# Interface variants of a minibinder against Ivy

## Starting design

The starting design is a 76-residue minibinder that lays its first helix and first strand against the inhibitor of vertebrate lysozyme (Ivy) from Rhizobiaceae. All structures and binding effects described here are model predictions, not experimental findings.

Target sequence: MAGRRHRGWTVGAVLFGLGLSVLWPLASHAAEPVLSGNFLPAIVASSEPHRAALEALIKGRPGLPPWVRNMIRQPRYVALASTRVETGGVAMQLFTACEAGRCDESRISVLFSEDGKRAVARIVDRKLGEKLLGDPSAEELGALLR

Starting binder sequence: GVEYLSEDERLEIADKLSDELIRRGILEPDDTVMVDVKPRLENGVVPITAIVKSDKGVKFIRAAFKDNRFEIEVLN

Structure prediction before any mutation:
Amino acid sequence: MAGRRHRGWTVGAVLFGLGLSVLWPLASHAAEPVLSGNFLPAIVASSEPHRAALEALIKGRPGLPPWVRNMIRQPRYVALASTRVETGGVAMQLFTACEAGRCDESRISVLFSEDGKRAVARIVDRKLGEKLLGDPSAEELGALLR
Amino acid sequence: GVEYLSEDERLEIADKLSDELIRRGILEPDDTVMVDVKPRLENGVVPITAIVKSDKGVKFIRAAFKDNRFEIEVLN
Repeated sequence: MAGRRHRGWTVGAVLFGLGLSVLWPLASHAAEPVLSGNFLPAIVASSEPHRAALEALIKGRPGLPPWVRNMIRQPRYVALASTRVETGGVAMQLFTACEAGRCDESRISVLFSEDGKRAVARIVDRKLGEKLLGDPSAEELGALLR
Repeated sequence: GVEYLSEDERLEIADKLSDELIRRGILEPDDTVMVDVKPRLENGVVPITAIVKSDKGVKFIRAAFKDNRFEIEVLN
């Protein structure tokens, strides 16, 4: 048994490398995070436009599961790596998450544009039902139903 | 053809991995878990990577899912 789980010097740099520094303006376009293959809690933590868009979808709305209502401050959920989706010729990223231990009972799908200016979501909860947020178009709803 | 997992199947496997990580003491209820479940099976095996983020740091996990069982390696 190795007591090596606490390797303070081990690093895995989980690098969101292109968004690391605004001191690299010509090489990175640091205003837009890398969404492809990323995770909802990481994007919410690192990107103010995407965090603000998600907050606008969920803040103050009745009928949300507590884990969704709190998910920005308390990212205690299971998140899948994003999937790229085209909606009406626009590339978007689909993020899926669920309540830990209850993924078949409570989950959310969030569809983001790359710059965070467009966000829609679908929540399905066994107790509270389905809720669509952000007025998804037909194509966006198709992506959320995947 | 090649076997592919649906989004629902990927999410179900991610939830099972989360439960197994908790059972093994690798993940705590207050931690964040981010799971990349590969959609294409490789020789009947679902390749998985995951990141557990806690107040104490980040753990990188490689896993494989086959026959309703996980093989799990903490990389750091």

On the binder's helix, Leu11 rests against target Leu80, Thr96, Cys98, Cys103 and Arg107. Binder Asp8 forms a salt bridge with target Arg107, and binder Asp15 hydrogen-bonds to the target backbone at Gly101 and Cys103. The binder's strand pairs through Val33 and Val35 with the backbone of target Ala79 and Ala81, placing binder Met34 against target Phe39 and Pro41.

All changes are in the binder. Each mutant is built on and compared with the current lead, initially the starting design.

## The paired strand and binder loops

The p.Val35Trp change replaces a strand residue whose backbone bonds to target Ala79 and Ala81. For this mutant, predicted binding is much lower, and the lead is unchanged. Trp35 keeps those bonds, but the binder shifts, separating its Thr32 from target Pro41 and its Val33 from target Val78. The indole is probably too large to fit beside the paired strands.

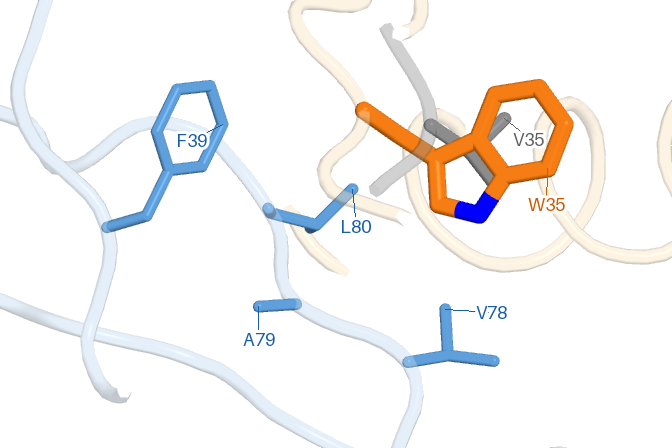
The p.Val35Trp site, with the old side chain in gray, the new one in orange, and target Phe39, Val78, Ala79 and Leu80 in blue. Each close-up shows one of several predicted models, with close polar atoms joined by dashes; the discussion ignores those that don't recur across predictions.

In a binder loop, p.Asp30Gln neutralizes the salt-bridge partner of target Arg76. Following this change, the binder is predicted to bind about as strongly as before, and Asp30 stays. Gln30 still touches the arginine, suggesting that the charge pairing adds little.

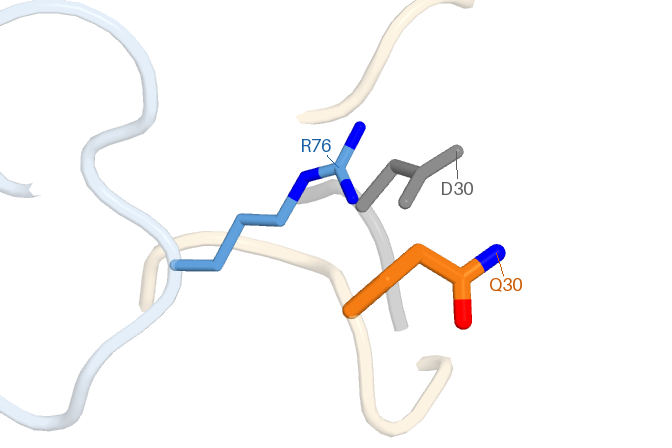
The p.Asp30Gln change beside target Arg76.

The p.Leu75Gln change makes a loop residue polar at a position with no stable target contact. This variant's modelled grip is essentially no tighter or looser, and it is not retained. Gln75 also makes no lasting contact, which probably explains the indifference.

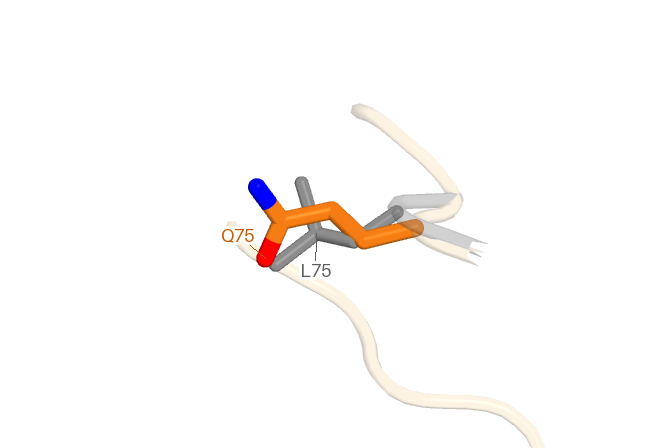
The p.Leu75Gln site, with no target residue near enough to draw.

## The helix face and the strand edge

The p.Asp19Lys change reverses the charge of a helix residue that only grazes target Gly101. For this mutant, predicted binding is much higher, and it becomes the current lead. Lys19 settles against that glycine. Its longer reach may help, as may replacing a negative charge near the target loop that carries Asp104.

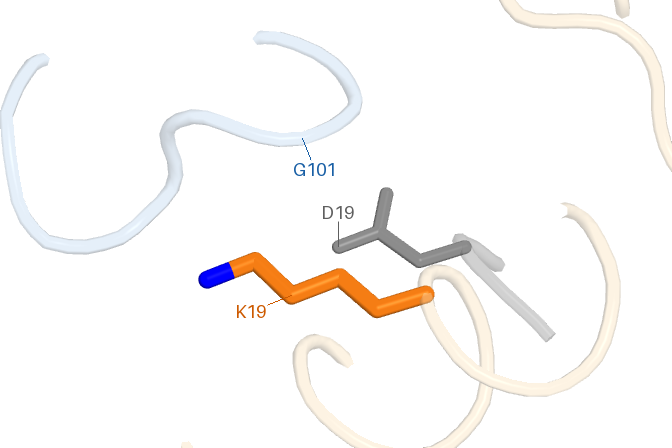
The p.Asp19Lys change beside target Gly101.

In p.Met34Phe/p.Val35Ile, the original methionine lies on target Phe39 and Pro41, and the valine pairs with target Ala79 and Ala81. Following these changes, the binder is expected to bind far more weakly, and neither is kept. Those contacts persist, while binder Ile35 reaches target Val78, binder Glu7 meets target Thr83, and binder Lys19 forms a salt bridge with target Asp104. The added contacts do not explain the loss, although the bulkier side chains may fit poorly.

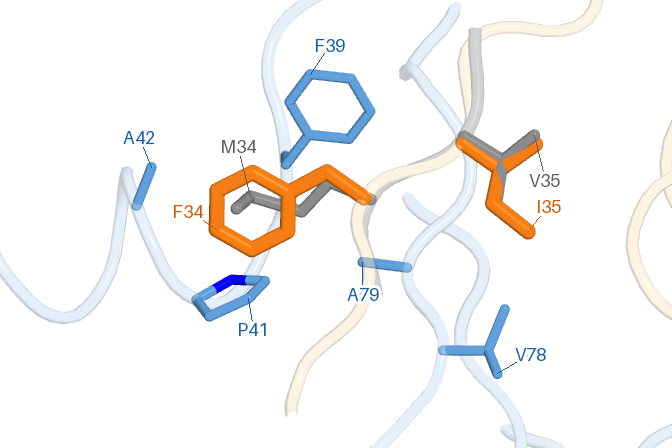
The p.Met34Phe/p.Val35Ile changes near target Phe39, Pro41, Ala42, Val78 and Ala79, with the old binder overlaid on the new pose.

The helix mutant p.Asp8Tyr/p.Ser18Asp replaces the salt-bridge partner of target Arg107 and a serine that brushes target Val78. Its predicted grip is looser than before, so the lead stands. Tyr8 leans on the arginine and Asp18 on the valine. Binder Glu7 and Arg10 gain hydrogen bonds to target Thr83, while binder Thr32 loses its packing with target Pro75. A carboxylate against a nonpolar valine is plausibly costly, but the two changes are not separated.

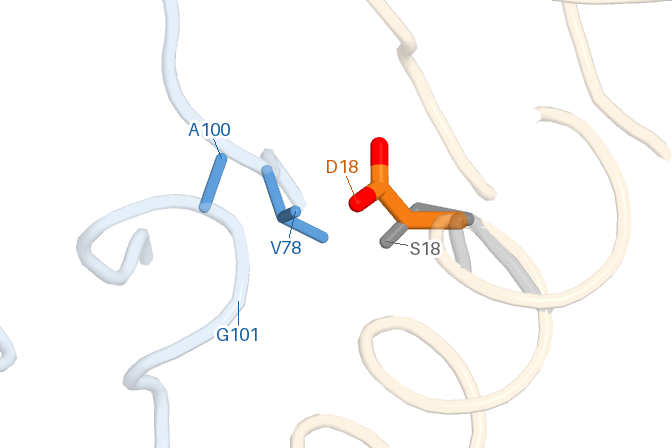
The p.Ser18Asp change near target Val78, Ala100 and Gly101, with the old binder overlaid on the new pose.

The p.Ala14Ile change enlarges a helix residue in marginal contact with target Val78 and Leu80. For this mutant, computed binding is lower, and Ala14 stays. Ile14 presses on target Leu80, and binder Asp15 and Ser18 gain hydrogen bonds to the backbone of the target's 101–103 loop. However, binder Asp8, Arg10 and Leu11 lose their respective interactions with target Arg107, Leu80 and Thr96. The extra bulk seems to lever that end of the helix away.

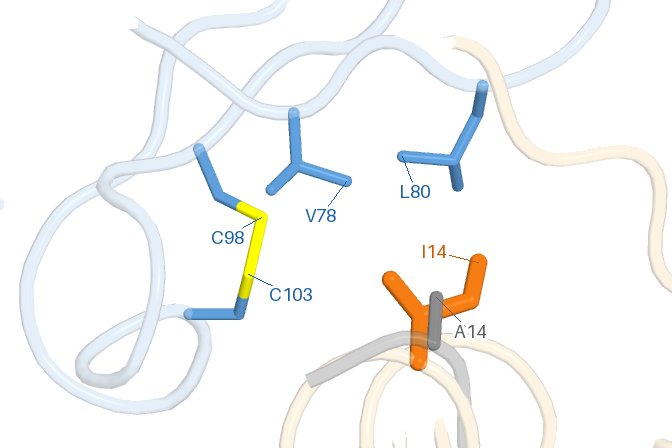
The p.Ala14Ile change among target Val78, Leu80, Cys98 and Cys103, with the old binder overlaid on the new pose.

In p.Thr32Tyr/p.Pro39Ile, the original strand threonine touches target Pro41 and Pro75 and hydrogen-bonds to the latter's backbone, while the loop proline rests on target Pro33 and Leu35. Following these changes, the binder is predicted to bind far more weakly, and both are dropped. Tyr32 keeps the packing without the hydrogen bond, and Ile39 merely skims target Thr83. Either the aromatic bulk or the loss of proline's contacts and rigidity could be responsible.

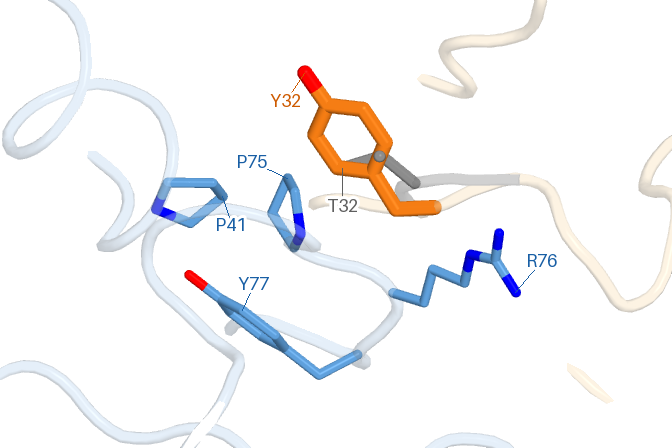
The p.Thr32Tyr change near target Pro41, Pro75, Arg76 and Tyr77, with the old binder overlaid on the new pose.

The p.Tyr4Asn/p.Met34Val mutant replaces a loop tyrosine touching target Glu32 and the methionine on target Phe39 and Pro41. Its modelled grip is much looser, and the lead is unchanged. Asn4 has no stable contact, whereas Val34 retains the methionine's partners. Binder Asp36 gains contact with target Phe39, and binder Val37 leaves target Leu80. Valine may fill the methionine's site poorly, though losing the tyrosine could also contribute.

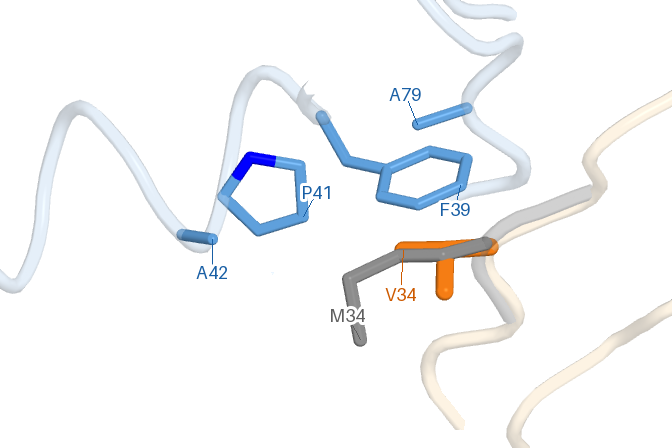
The p.Met34Val change beside target Phe39, Pro41, Ala42 and Ala79.

## Around target Leu80 and Arg76

In p.Arg10Lys/p.Leu27Ala, the original helix arginine lies on target Leu80 and hydrogen-bonds to the backbone of target Ala81, while the loop leucine has no stable target contact. For this pair, predicted binding is higher, and both changes join Lys19 in the current lead. Lys10 keeps the packing but not the hydrogen bond, and Ala27 remains off the interface. Binder Glu7 gains a hydrogen bond to target Thr96, while binder Val33 and Val37 lose contact with target Val78 and Leu80, respectively. The helix may seat better, but the contacts give no clear explanation and neither change can be credited alone.

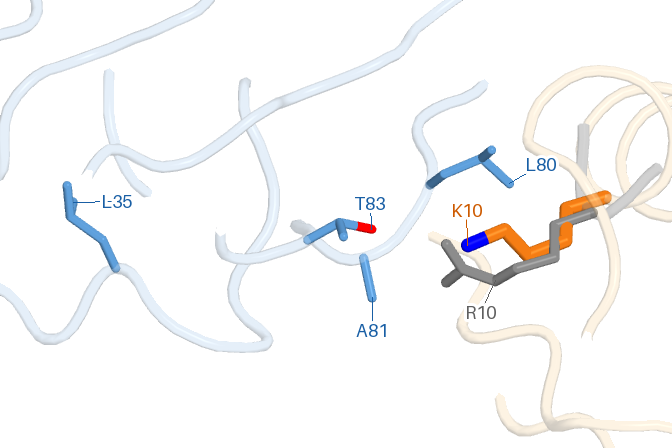
The p.Arg10Lys change near target Leu35, Leu80, Ala81 and Thr83.

The p.Asp30Gln change recurs in this lead, where the aspartate touches target Arg76 without a salt bridge. Following it, the binder is expected to bind about as strongly as before, and the lead stands. Gln30 makes the same contact, again suggesting that charge matters little here.

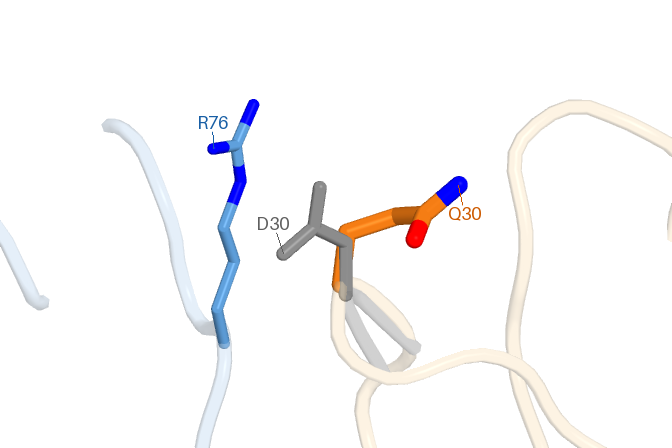
The p.Asp30Gln site and target Arg76.

The p.Glu7Leu/p.Asp36Leu mutant replaces a helix glutamate that hydrogen-bonds to target Thr83 and Thr96 and touches target Arg146, along with a strand aspartate against target Ala81. Its predicted grip is looser, and it is set aside. Leu7 and Leu36 keep the respective arginine and alanine contacts, but leucine's side chain cannot bond to the threonine hydroxyls. That loss is a likely cause, although an effect at binder position 36 is not excluded.

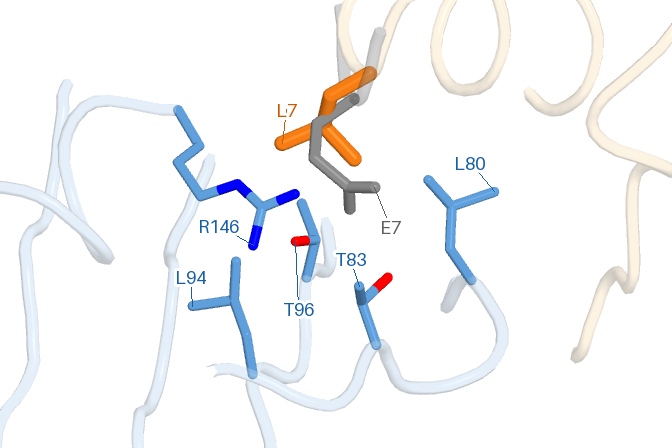
The p.Glu7Leu change among target Leu80, Thr83, Leu94, Thr96 and Arg146.

In p.Lys19Arg/p.Val33Met, the original lysine touches target Gly101, and the valine pairs with the backbone of target Tyr77 and Ala79. For this mutant, computed binding is roughly steady, and neither change is kept. Arg19 adds a hydrogen bond to the glycine's backbone, Met33 keeps the pairing and reaches target Val78, and binder Asp15 no longer lies close to target Asp104. Preserving the long positive side chain and the strand pairing may be what matters.

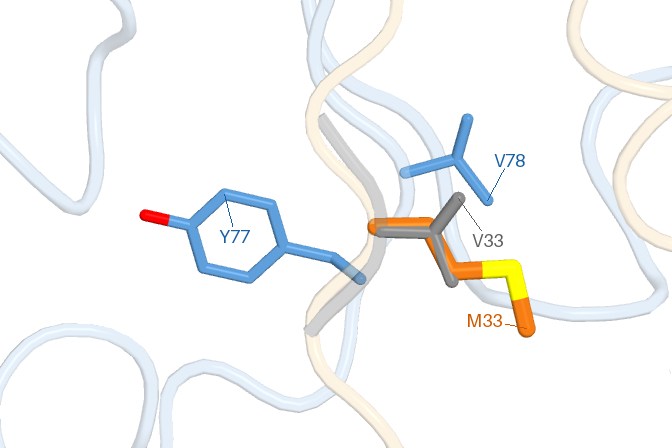
The p.Val33Met change beside target Tyr77 and Val78.

The p.Leu11Thr/p.Asp30Gln mutant alters the leucine against target Leu80, Thr96, Cys98 and Arg107, and the aspartate beside target Arg76. Following these changes, the binder is predicted to bind more weakly, so the lead remains. Thr11 reaches only target Leu80, while Gln30 keeps its contact. Binder Ala14 gains contact with target Leu80 as binder Lys10 loses it, and binder Glu7 loses its bond to target Thr96. Because p.Asp30Gln alone is neutral, the small, polar threonine probably accounts for the decline by leaving this patch underfilled.

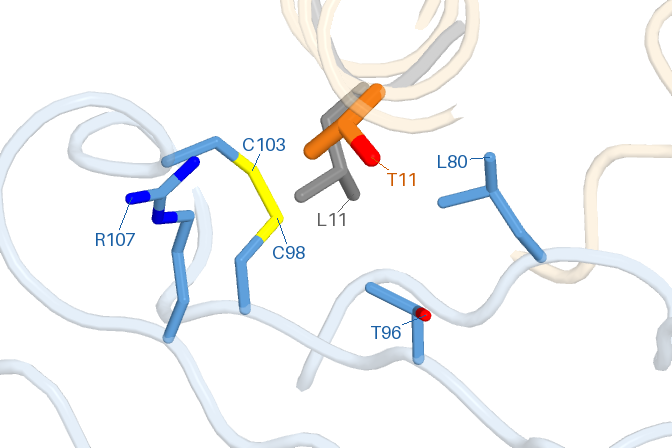
The p.Leu11Thr change among target Leu80, Thr96, Cys98, Cys103 and Arg107.

The p.Leu11Ile change substitutes an isomer for the same leucine on the same patch. This variant's modelled grip is about as tight as before, and Leu11 stays. Ile11 touches target Leu80 and Cys98 only, suggesting that nonpolar cover of these residues is sufficient.

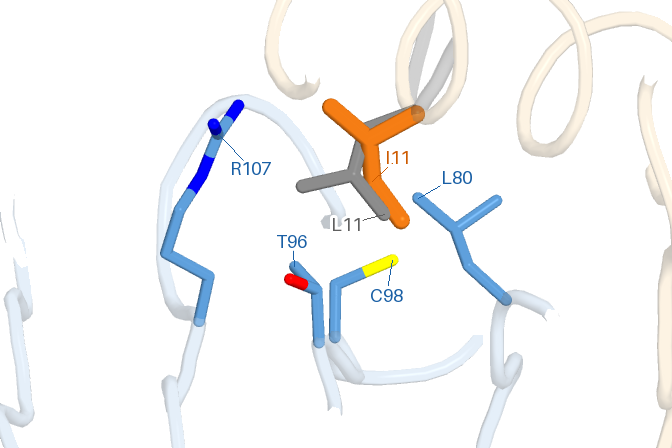
The p.Leu11Ile change near target Leu80, Thr96, Cys98 and Arg107.

## Around target Arg107 and Pro41

The p.Asp8Ser change shortens the helix residue that forms a salt bridge with target Arg107. For this mutant, predicted binding is essentially steady, and it is not carried forward. Ser8 scarcely reaches the arginine, while binder Glu7 meets target Leu94 and binder Lys10 hydrogen-bonds to target Thr83. The salt bridge appears dispensable, or is offset by these contacts.

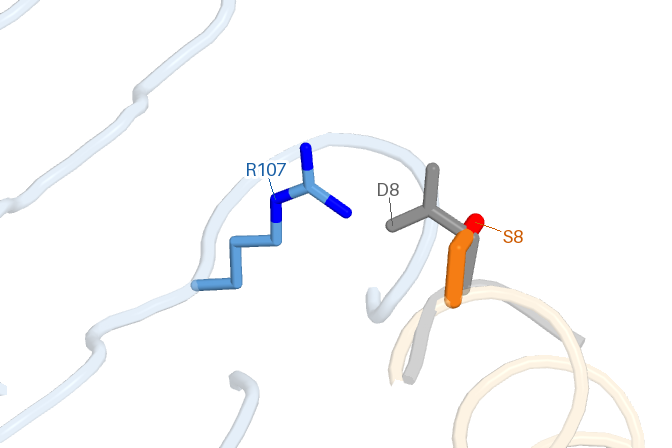
The p.Asp8Ser change beside target Arg107.

The p.Met34Ile change replaces the strand methionine lying on target Phe39 and Pro41. Following it, the binder is expected to bind far more weakly, and Met34 stays. Ile34 touches the same residues, and binder Asp36 also reaches target Phe39, so the contacts alone do not explain the drop. Together with the mutants containing phenylalanine or valine here, this suggests that the site suits a flexible, unbranched side chain.

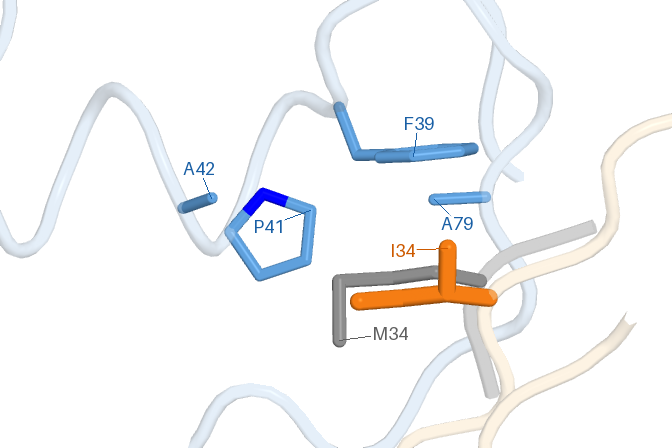
The p.Met34Ile change near target Phe39, Pro41, Ala42 and Ala79.

The p.Asp15Glu change lengthens a helix residue that touches target Cys103 and lies near the like charge of target Asp104. The variant's predicted grip is not appreciably tighter or looser, and the lead stands. Glu15 hydrogen-bonds to the backbone of target Gly101, Arg102 and Cys103 but remains near the target aspartate. The cost of ordering a longer side chain may cancel the benefit of these bonds.

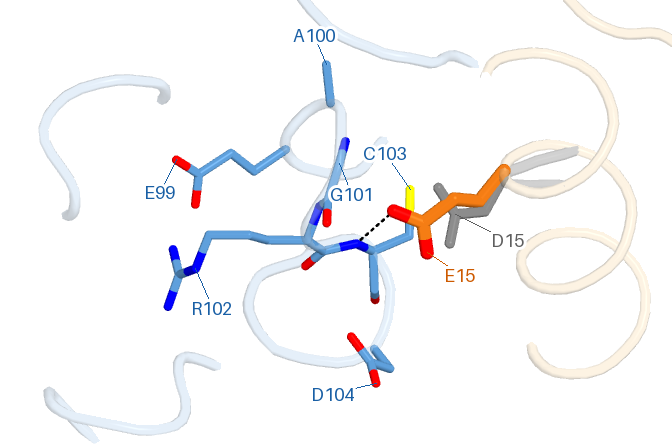
The p.Asp15Glu change beside target residues Glu99 to Asp104, with the old binder overlaid on the new pose.

The p.Asp8Trp/p.Thr32Leu mutant replaces the salt-bridge partner of target Arg107 and the threonine that touches target Pro41 and bonds to target Pro75. For this pair, computed binding is about level, and neither change is kept. Trp8 lies against target Asp104 and Arg107, and Leu32 loses the hydrogen bond but touches both prolines and target Tyr77. Binder Glu7 and Phe60 gain contact with target Leu94 and Pro33, respectively, while binder Asp30 leaves target Arg76. The lost polar interactions may be minor, or new packing may replace them.

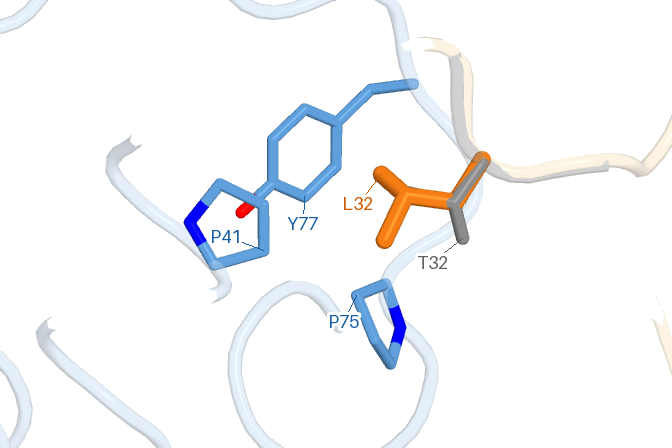
The p.Thr32Leu change near target Pro41, Pro75 and Tyr77, with the old binder overlaid on the new pose.

## The whole interface

The best design of the series is p.Arg10Lys/p.Asp19Lys/p.Leu27Ala, which is predicted to bind far more strongly than the starting design and has a confidently modelled interface.

Final binder sequence: GVEYLSEDEKLEIADKLSKELIRRGIAEPDDTVMVDVKPRLENGVVPITAIVKSDKGVKFIRAAFKDNRFEIEVLN

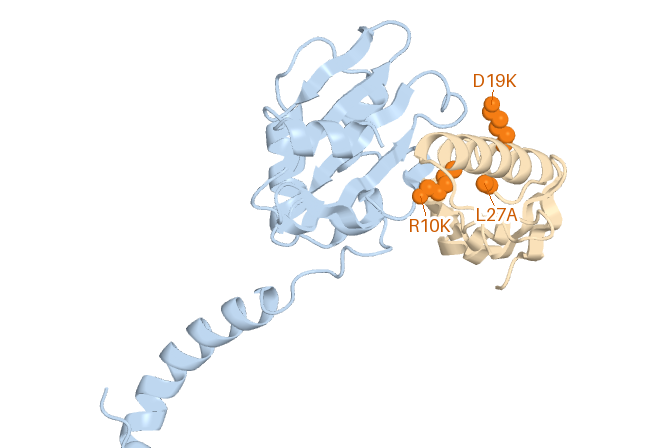
The final complex, with the target in pale blue, the binder in pale orange and side chains that differ from the start as orange spheres.

The predictions favor a binder strand that pairs through positions 33 and 35 with target Tyr77, Ala79 and Ala81, with a compact valine at 35 and methionine at 34 against target Phe39 and Pro41. On the binder's helix, they favor leucine or isoleucine at 11 over target Leu80 and Cys98, a small residue at 14, and lysine or arginine at 19 beside target Gly101. Evidence from paired changes also supports binder Lys10 together with Ala27, and a hydrogen-bonding glutamate at 7 facing target Thr83 and Thr96. Binder positions 8, 30 and 75 appear permissive, and 15 accepts either acidic residue.

The predictions disfavor branching at binder position 34, tryptophan at 35, added bulk at 14, a small polar residue at 11 and aspartate at 19. Binder Phe34, Asp18, Tyr32 and Ile39 are also suspect, although each appears only alongside another change. Overall, side-chain fit seems to matter more to predicted binding than additional hydrogen bonds or salt bridges.